# Fitting a nanobody to a Rubisco small subunit domain

A phenylalanine stands out from a helix of our target, with hydrophobic neighbors around it and glutamates farther along. The target is a ribulose bisphosphate carboxylase small subunit domain-containing protein from Cylindrospermopsis, and the binder is a 125-residue nanobody. Every complex here is modeled, so every binding outcome is a prediction rather than a measurement.

Target sequence: MVGIHQFPTDSLPKYGLLHLYPVFGQNSPPLSLVTLDTQEKIRQVLSQGYKITVEYVDKRRFSMGSWQTCGNLHISDYAQAVFALESCLLEHAGEYVRLVVIDPKLKRRVIETIIQRP

Starting nanobody: QVQLVESGGGSVQAGGSLRLSCAASGKTSSIKVMGWFRQAPGKEREGVAALLTKIGFTYYADSVKGRFTVSLDNAKNTVYLQMNSLKPEDTALYYCAARKRLVGRSDPFEDFDYWGQGTQVTVSA

In silico complex, binder last:
Amino acid sequence: MVGIHQFPTDSLPKYGLLHLYPVFGQNSPPLSLVTLDTQEKIRQVLSQGYKITVEYVDKRRFSMGSWQTCGNLHISDYAQAVFALESCLLEHAGEYVRLVVIDPKLKRRVIETIIQRP
Amino acid sequence: QVQLVESGGGSVQAGGSLRLSCAASGKTSSIKVMGWFRQAPGKEREGVAALLTKIGFTYYADSVKGRFTVSLDNAKNTVYLQMNSLKPEDTALYYCAARKRLVGRSDPFEDFDYWGQGTQVTVSA
Repeated sequence: MVGIHQFPTDSLPKYGLLHLYPVFGQNSPPLSLVTLDTQEKIRQVLSQGYKITVEYVDKRRFSMGSWQTCGNLHISDYAQAVFALESCLLEHAGEYVRLVVIDPKLKRRVIETIIQRP
Repeated sequence: QVQLVESGGGSVQAGGSLRLSCAASGKTSSIKVMGWFRQAPGKEREGVAALLTKIGFTYYADSVKGRFTVSLDNAKNTVYLQMNSLKPEDTALYYCAARKRLVGRSDPFEDFDYWGQGTQVTVSA
């Protein structure tokens, strides 16, 4: 195994899953399009019993609020939520992507956070 | 089109390890998600692991987390499933699968387009 090469901390986001430690060789961690701050937010809301839906919208329909669902509704599992968000960010590059937090007891959307803009 | 060929199955004692390989050929650049599935006798086929081919991001079923690792060798167009700490309940026919769409309908293990023939894994007590 070639040694692990680390970048200076000022060039890396916060660590979460080691996704942003590219090392040459077979043990390189996978890349992630989801920032550590967003990962922490997902953990926080899911641990509190909320659910997550990922949505997207193109530039022309953004002003009309015509968001569409990206993948599964009301996700409760952390790993599933991050995988859905990674998939949506890749599929809808150049579009708006947001997290929607749902309170399942109130059946209401309680937080809507844009995480990707064109 | 895409063809998938699994290899590396076999028999092993509980606690042992096996590494499965899935060689992809054809229009492999169209593949957005690679997955491993398994089906035990008398049970429904279930997803084991999935990998986003562009960035290497992975997802695992709860029953295999911490024991199985999926990885991709882009130079060889080959996906691996490293299976450690094997249990008799891991006994199944293991399939490699590929999906052309990044987003499935309801979970990471839906809407796979291409399937391999399967390779048998048997774990004895």

Numbering runs sequentially along each chain, without an antibody scheme. The phenylalanine is target F83, and the binder's CDR2 and CDR3 loops both reach its helix. Each candidate is built on and compared with the template, the best design so far.

## S to A at position 106, D to N at position 107

In CDR3, S106 hydrogen-bonds to target N72 through backbone, while D107 has no steady contact. Do these replacements render the binder less effective?

No, it is predicted to be more effective, and this candidate becomes the template. The pose shifts, A106 keeps the bond, N107 grazes target Q80, and binder P108 gains contact with Q80. Removing a negative charge may suit this acidic surface, though neither replacement is tested alone.

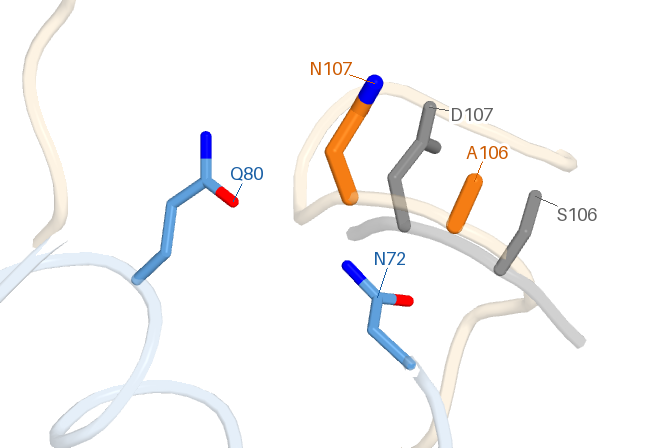
Positions 106 (S to A) and 107 (D to N) near target N72 and Q80, with old side chains gray, new ones orange and target residues blue. Throughout, dashed lines are the polar contacts of just the one model drawn; the text counts only contacts that most of the models share.

## Y to R at position 59

Y59, in CDR2, lies against target A79, Q80 and F83. Would you classify the arginine variant as affinity-enhancing, affinity-reducing or neutral?

The prediction is strongly affinity-reducing, and no reliable pose emerges. A charged side chain probably makes a poor cover for this largely nonpolar patch.

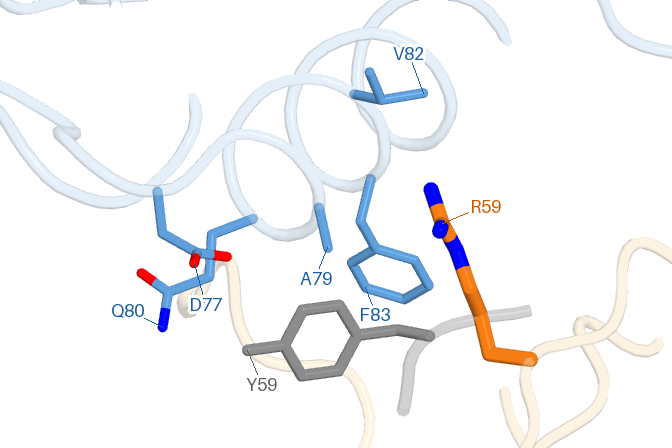
Y to R at position 59, beside target A79, Q80 and F83.

## A to S at position 106, P to A at position 108

A106 makes the backbone bond to target N72, and P108 rests on target Q80 and F83. What is the effect on binding?

Negative, and heavily so in the model, which cannot place the binder confidently. Serine 106 is compatible with the starting complex, so suspicion falls on losing proline's packing and rigidity.

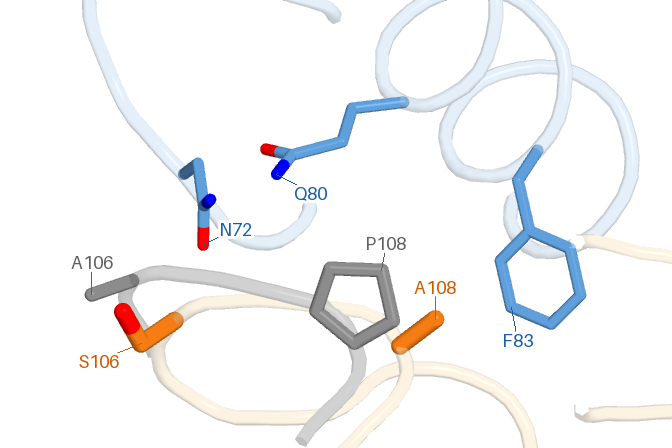
Positions 106 (A to S) and 108 (P to A), with target N72, Q80 and F83.

## I to Y at position 55, F to P at position 57

I55 touches target L31 and L90 and shares a backbone hydrogen bond with L31. F57 covers target S32, V82, F83 and E86. Does this pair weaken binding?

Yes, predicted binding is far weaker, with no dependable pose. Proline may distort CDR2, tyrosine may crowd the site, or both.

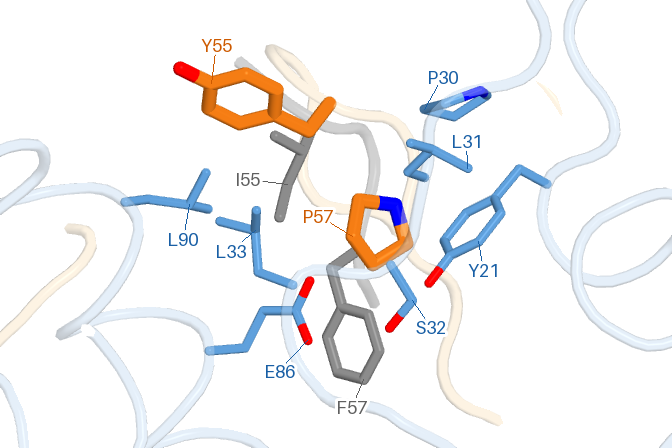
Positions 55 (I to Y) and 57 (F to P), near target L31, E86 and L90.

## G to M at position 104, N to R at position 107

G104 brushes target G71 and N72, and N107 brushes Q80. Is this variant affinity-enhancing, affinity-reducing or neutral?

It is computed to be sharply affinity-reducing, with no convincing arrangement of the complex. The loop may need glycine's flexibility or lack room for these long side chains.

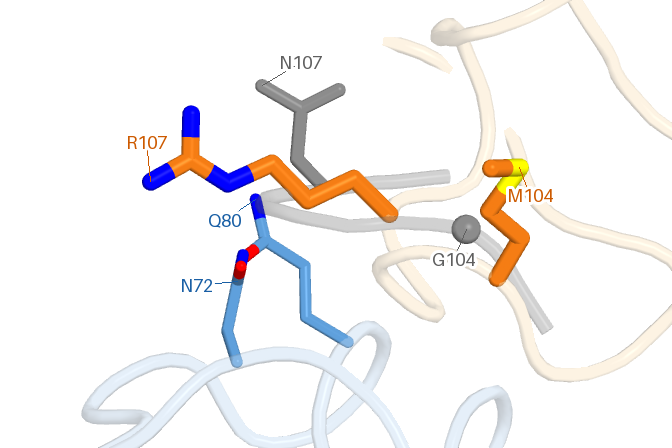
Positions 104 (G to M) and 107 (N to R), with target N72 and Q80.

## L to A at position 102

L102 leans on target L90 and E91. What does trimming it do to binding?

The predicted effect is positive, giving a new template. In a shifted pose, A102 touches target S87 and makes backbone hydrogen bonds with S87 and E91. Binder L52 also reaches S87, and binder R101 forms a salt bridge with E91. The shorter side chain seemingly lets the loop settle closer to the helix.

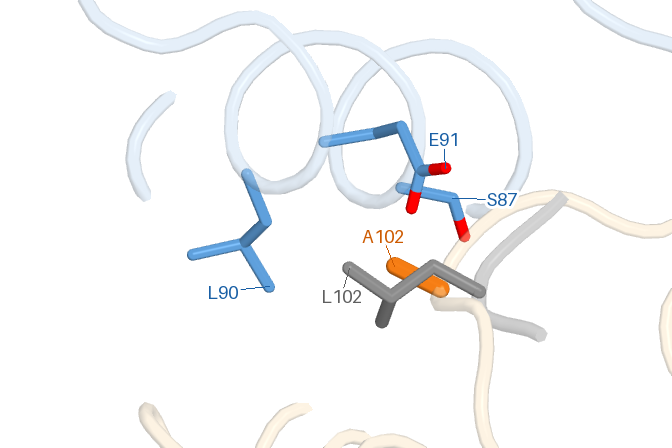
L to A at position 102, beside target S87, L90 and E91.

## F to S at position 57, Y to R at position 59

F57 and Y59 together cover the target helix around V82 and F83. Is the binder less effective with these polar replacements?

Yes, it is predicted to be less effective. S57 hydrogen-bonds to target E86, and R59 touches Q80 and F83. However, the pose shifts, binder A50 leaves F83, V103 leaves target C88, and I55 loses its bond to target L31. The new hydrogen bonds apparently cannot repay the lost packing.

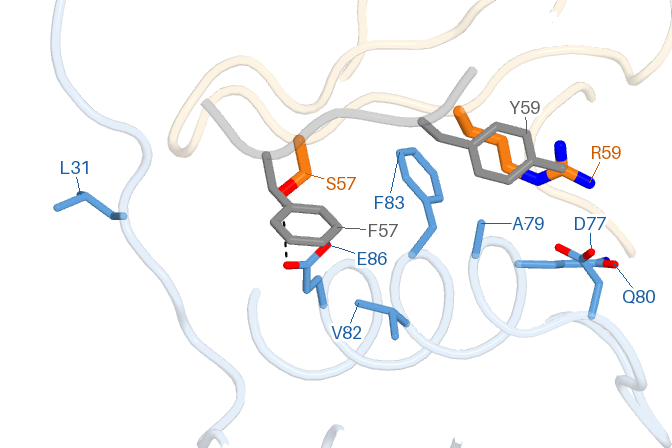
Positions 57 (F to S) and 59 (Y to R), with target Q80, F83 and E86.

## I to T at position 55, F to L at position 57

I55 contacts target L31, L33 and L90, while F57 spans S32, V82, F83 and E86. How would you classify this variant's affinity?

It is modeled as affinity-enhancing and becomes the template. As the pose shifts, T55 gives up the L31 loop, keeps L90 and hydrogen-bonds to target E86. L57 still covers V82, F83 and E86. Together they plausibly give the glutamate a partner while preserving hydrophobic cover.

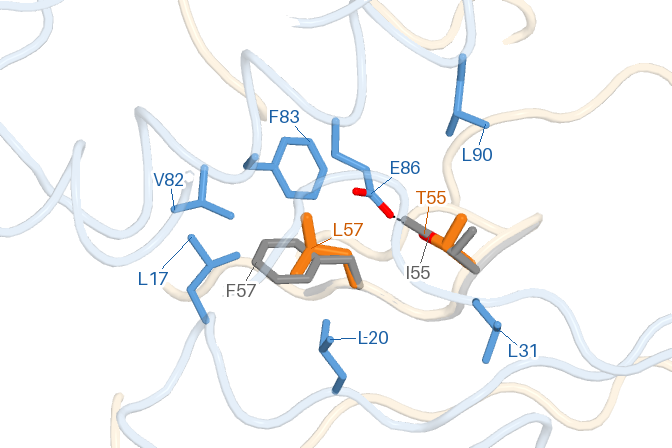
Positions 55 (I to T) and 57 (F to L) near target F83, E86 and L90, with the old binder laid onto the new pose.

## A to L at position 102, V to T at position 103

A102 makes backbone bonds with target S87 and E91, and V103 nestles among C70, S87, C88 and E91. What is the effect on binding?

Strongly negative, by prediction. L102 returns to L90 and E91 without the backbone bonds, while T103 hydrogen-bonds to E91 but leaves both cysteines. Binder L52 and R101 also lose packing. Restoring leucine probably undoes the earlier gain, and threonine's polarity may add to the cost.

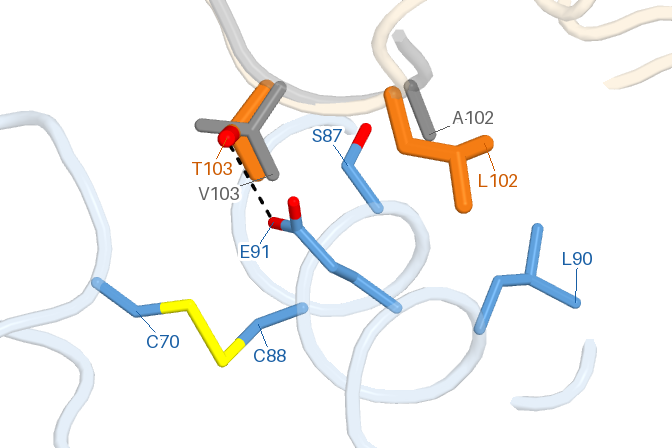
Positions 102 (A to L) and 103 (V to T) near target C70, S87 and E91, with the old binder laid onto the new pose.

## R to K at position 105, A to D at position 106

R105 skims target G71 and N72, and A106 bonds to N72 through backbone. Do these replacements impair binding?

No, predicted binding is about equal, so the template stays. Both contacts survive a shift in pose, presumably because neither depends much on the side chain.

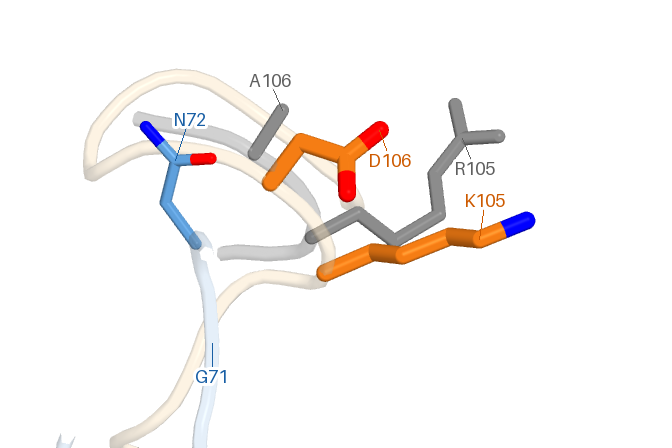
Positions 105 (R to K) and 106 (A to D), with target G71 and N72.

## R to S at position 101, N to T at position 107

R101 packs and pairs its charge with target E91, while N107 only grazes Q80. Enhancing, reducing or neutral?

The expected result is reduced affinity. S101 hydrogen-bonds to E91, and T107 still grazes Q80. The missing salt bridge is the likelier cause.

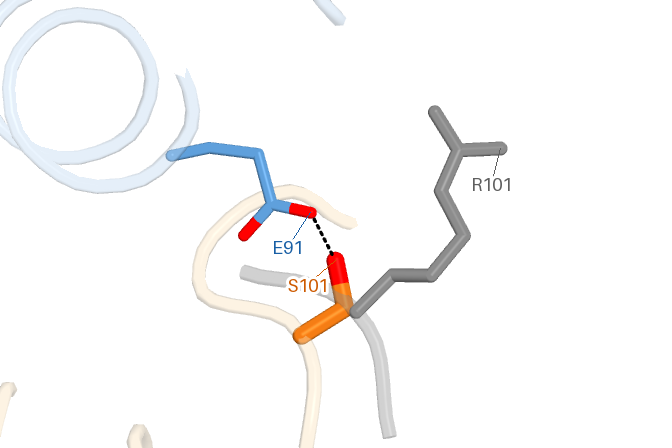
R to S at position 101, beside target E91.

## R to Q at position 105

R105 has only glancing contact with target G71 and N72. What does removing its charge do to binding?

The computed effect is neutral, and the template stays. Q105 is just as peripheral, suggesting that the charge matters little. New contacts from binder T53, L72 and N74 to target F24 or P22 bring no evident benefit.

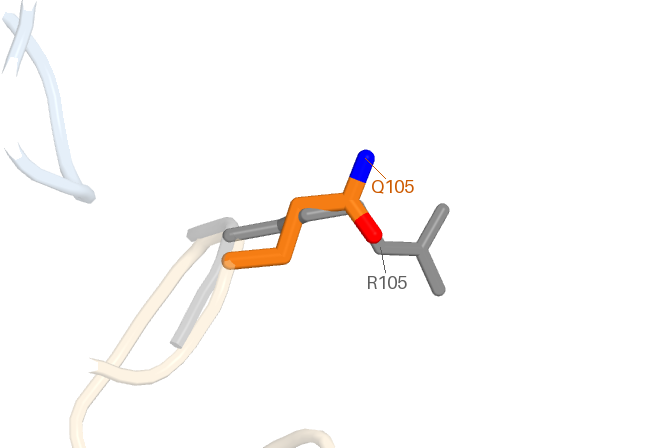
R to Q at position 105, with no target residue close enough to be drawn.

## L to A at position 57, A to N at position 102

L57 covers target V82, F83 and E86, and A102 sits against S87. Does this pair make the binder less effective?

Yes, according to the prediction. N102 keeps the backbone bonds and adds contacts with target L90 and E91, but A57 scarcely reaches F83 and E86. Binder L52 and T55 also slip off L90. Thinner CDR2 packing may be responsible, though asparagine could contribute.

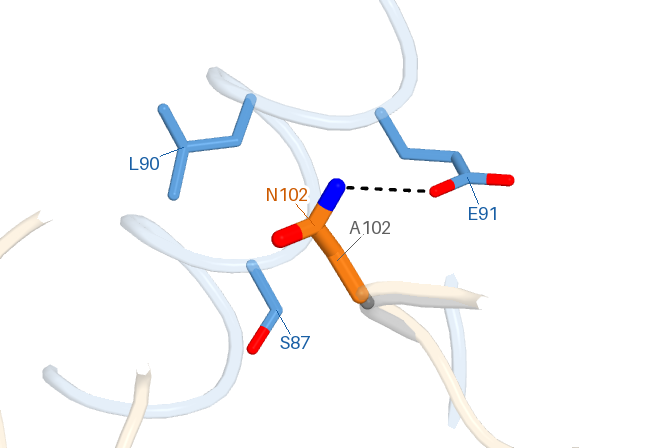
A to N at position 102, with target S87, L90 and E91.

## R to K at position 105, N to T at position 107

R105 lightly touches target G71 and N72, as N107 does Q80. Where does this variant's affinity fall?

It is predicted to be neutral, leaving the template in place. Both contacts stay faint, and binder A106 gains a backbone-to-backbone bond with N72. Tolerance of T107 here points further to R101 as the reason for the earlier loss.

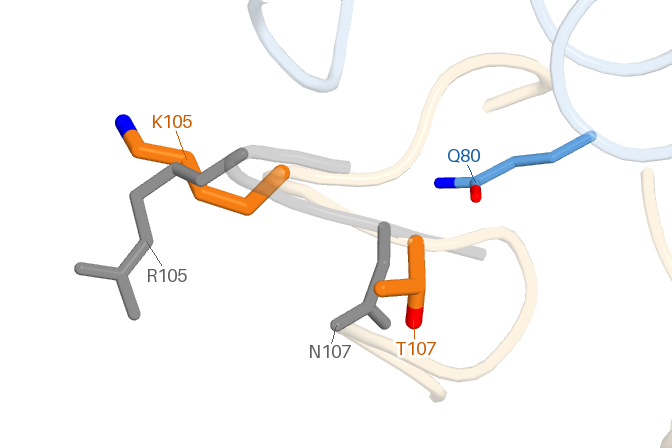
Positions 105 (R to K) and 107 (N to T), with target Q80.

## T to H at position 55, A to I at position 106

T55 hydrogen-bonds to target E86 and touches L90, while A106 bonds to N72. What is the effect on binding?

Very negative, in the model. Yet H55 keeps those contacts and reaches target L31 and L33, and I106 still bonds to N72. The pose shifts, but the contacts do not explain the loss.

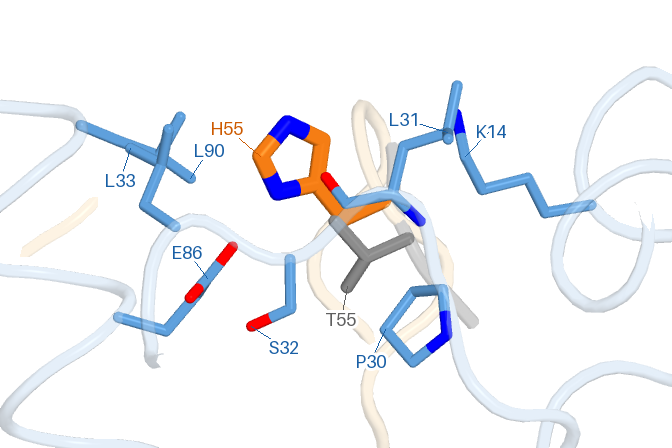
T to H at position 55, near target L31, L33, E86 and L90.

## K to D at position 54, Y to L at position 59

K54 rests on target L90, and Y59 on A79, Q80 and F83. Do these replacements weaken binding?

No, the candidate is predicted to bind about equally, and the template stays. D54 still meets L90, while L59 keeps tyrosine's contacts and adds target L17. Elsewhere, binder N74 gains target F24, but A106 loses N72 and P108 loses Q80. Nonpolar bulk at 59 seems to matter more than an aromatic ring.

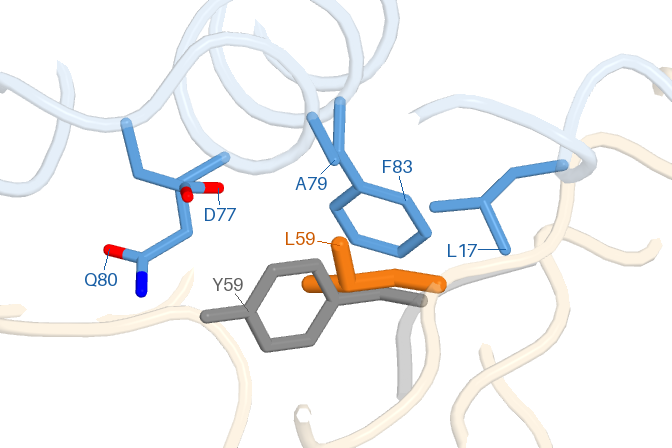
Y to L at position 59, with target L17, A79, Q80 and F83.

## What this target wants

The best design carries T55, L57, A102, A106 and N107. Its predicted binding is far better than the starting nanobody's, and its modeled interface is confident.

Final nanobody: QVQLVESGGGSVQAGGSLRLSCAASGKTSSIKVMGWFRQAPGKEREGVAALLTKTGLTYYADSVKGRFTVSLDNAKNTVYLQMNSLKPEDTALYYCAARKRAVGRANPFEDFDYWGQGTQVTVSA

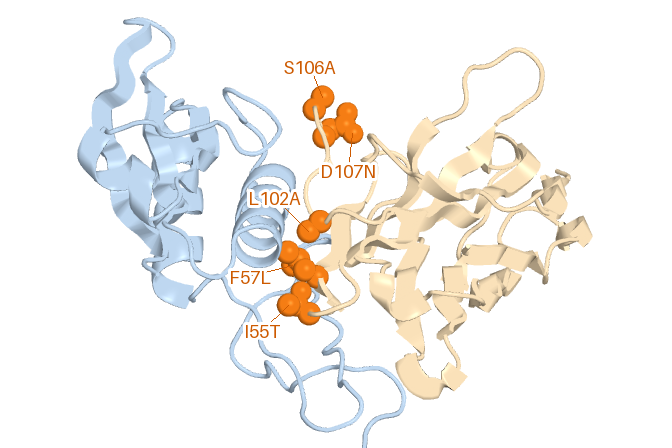
The final complex, with the target pale blue, the binder pale orange and side chains that differ from the start as orange spheres.

The predictions favor hydrophobic cover around target F83, supplied by binder A50, L52, L57, Y59 and P108. They favor threonine at 55 to partner target E86, arginine at 101 to pair with E91, alanine at 102 for a close approach to S87, and valine at 103 beside the target's cysteines. Binder position 105 tolerates several polar side chains, and 106 accepts alanine or aspartate.

They disfavor arginine at 59 and leucine at 102. On the less certain evidence of paired replacements, they also argue against proline or very small residues at 57, large rings at 55, isoleucine at 106, arginine at 107, and giving up G104 or P108.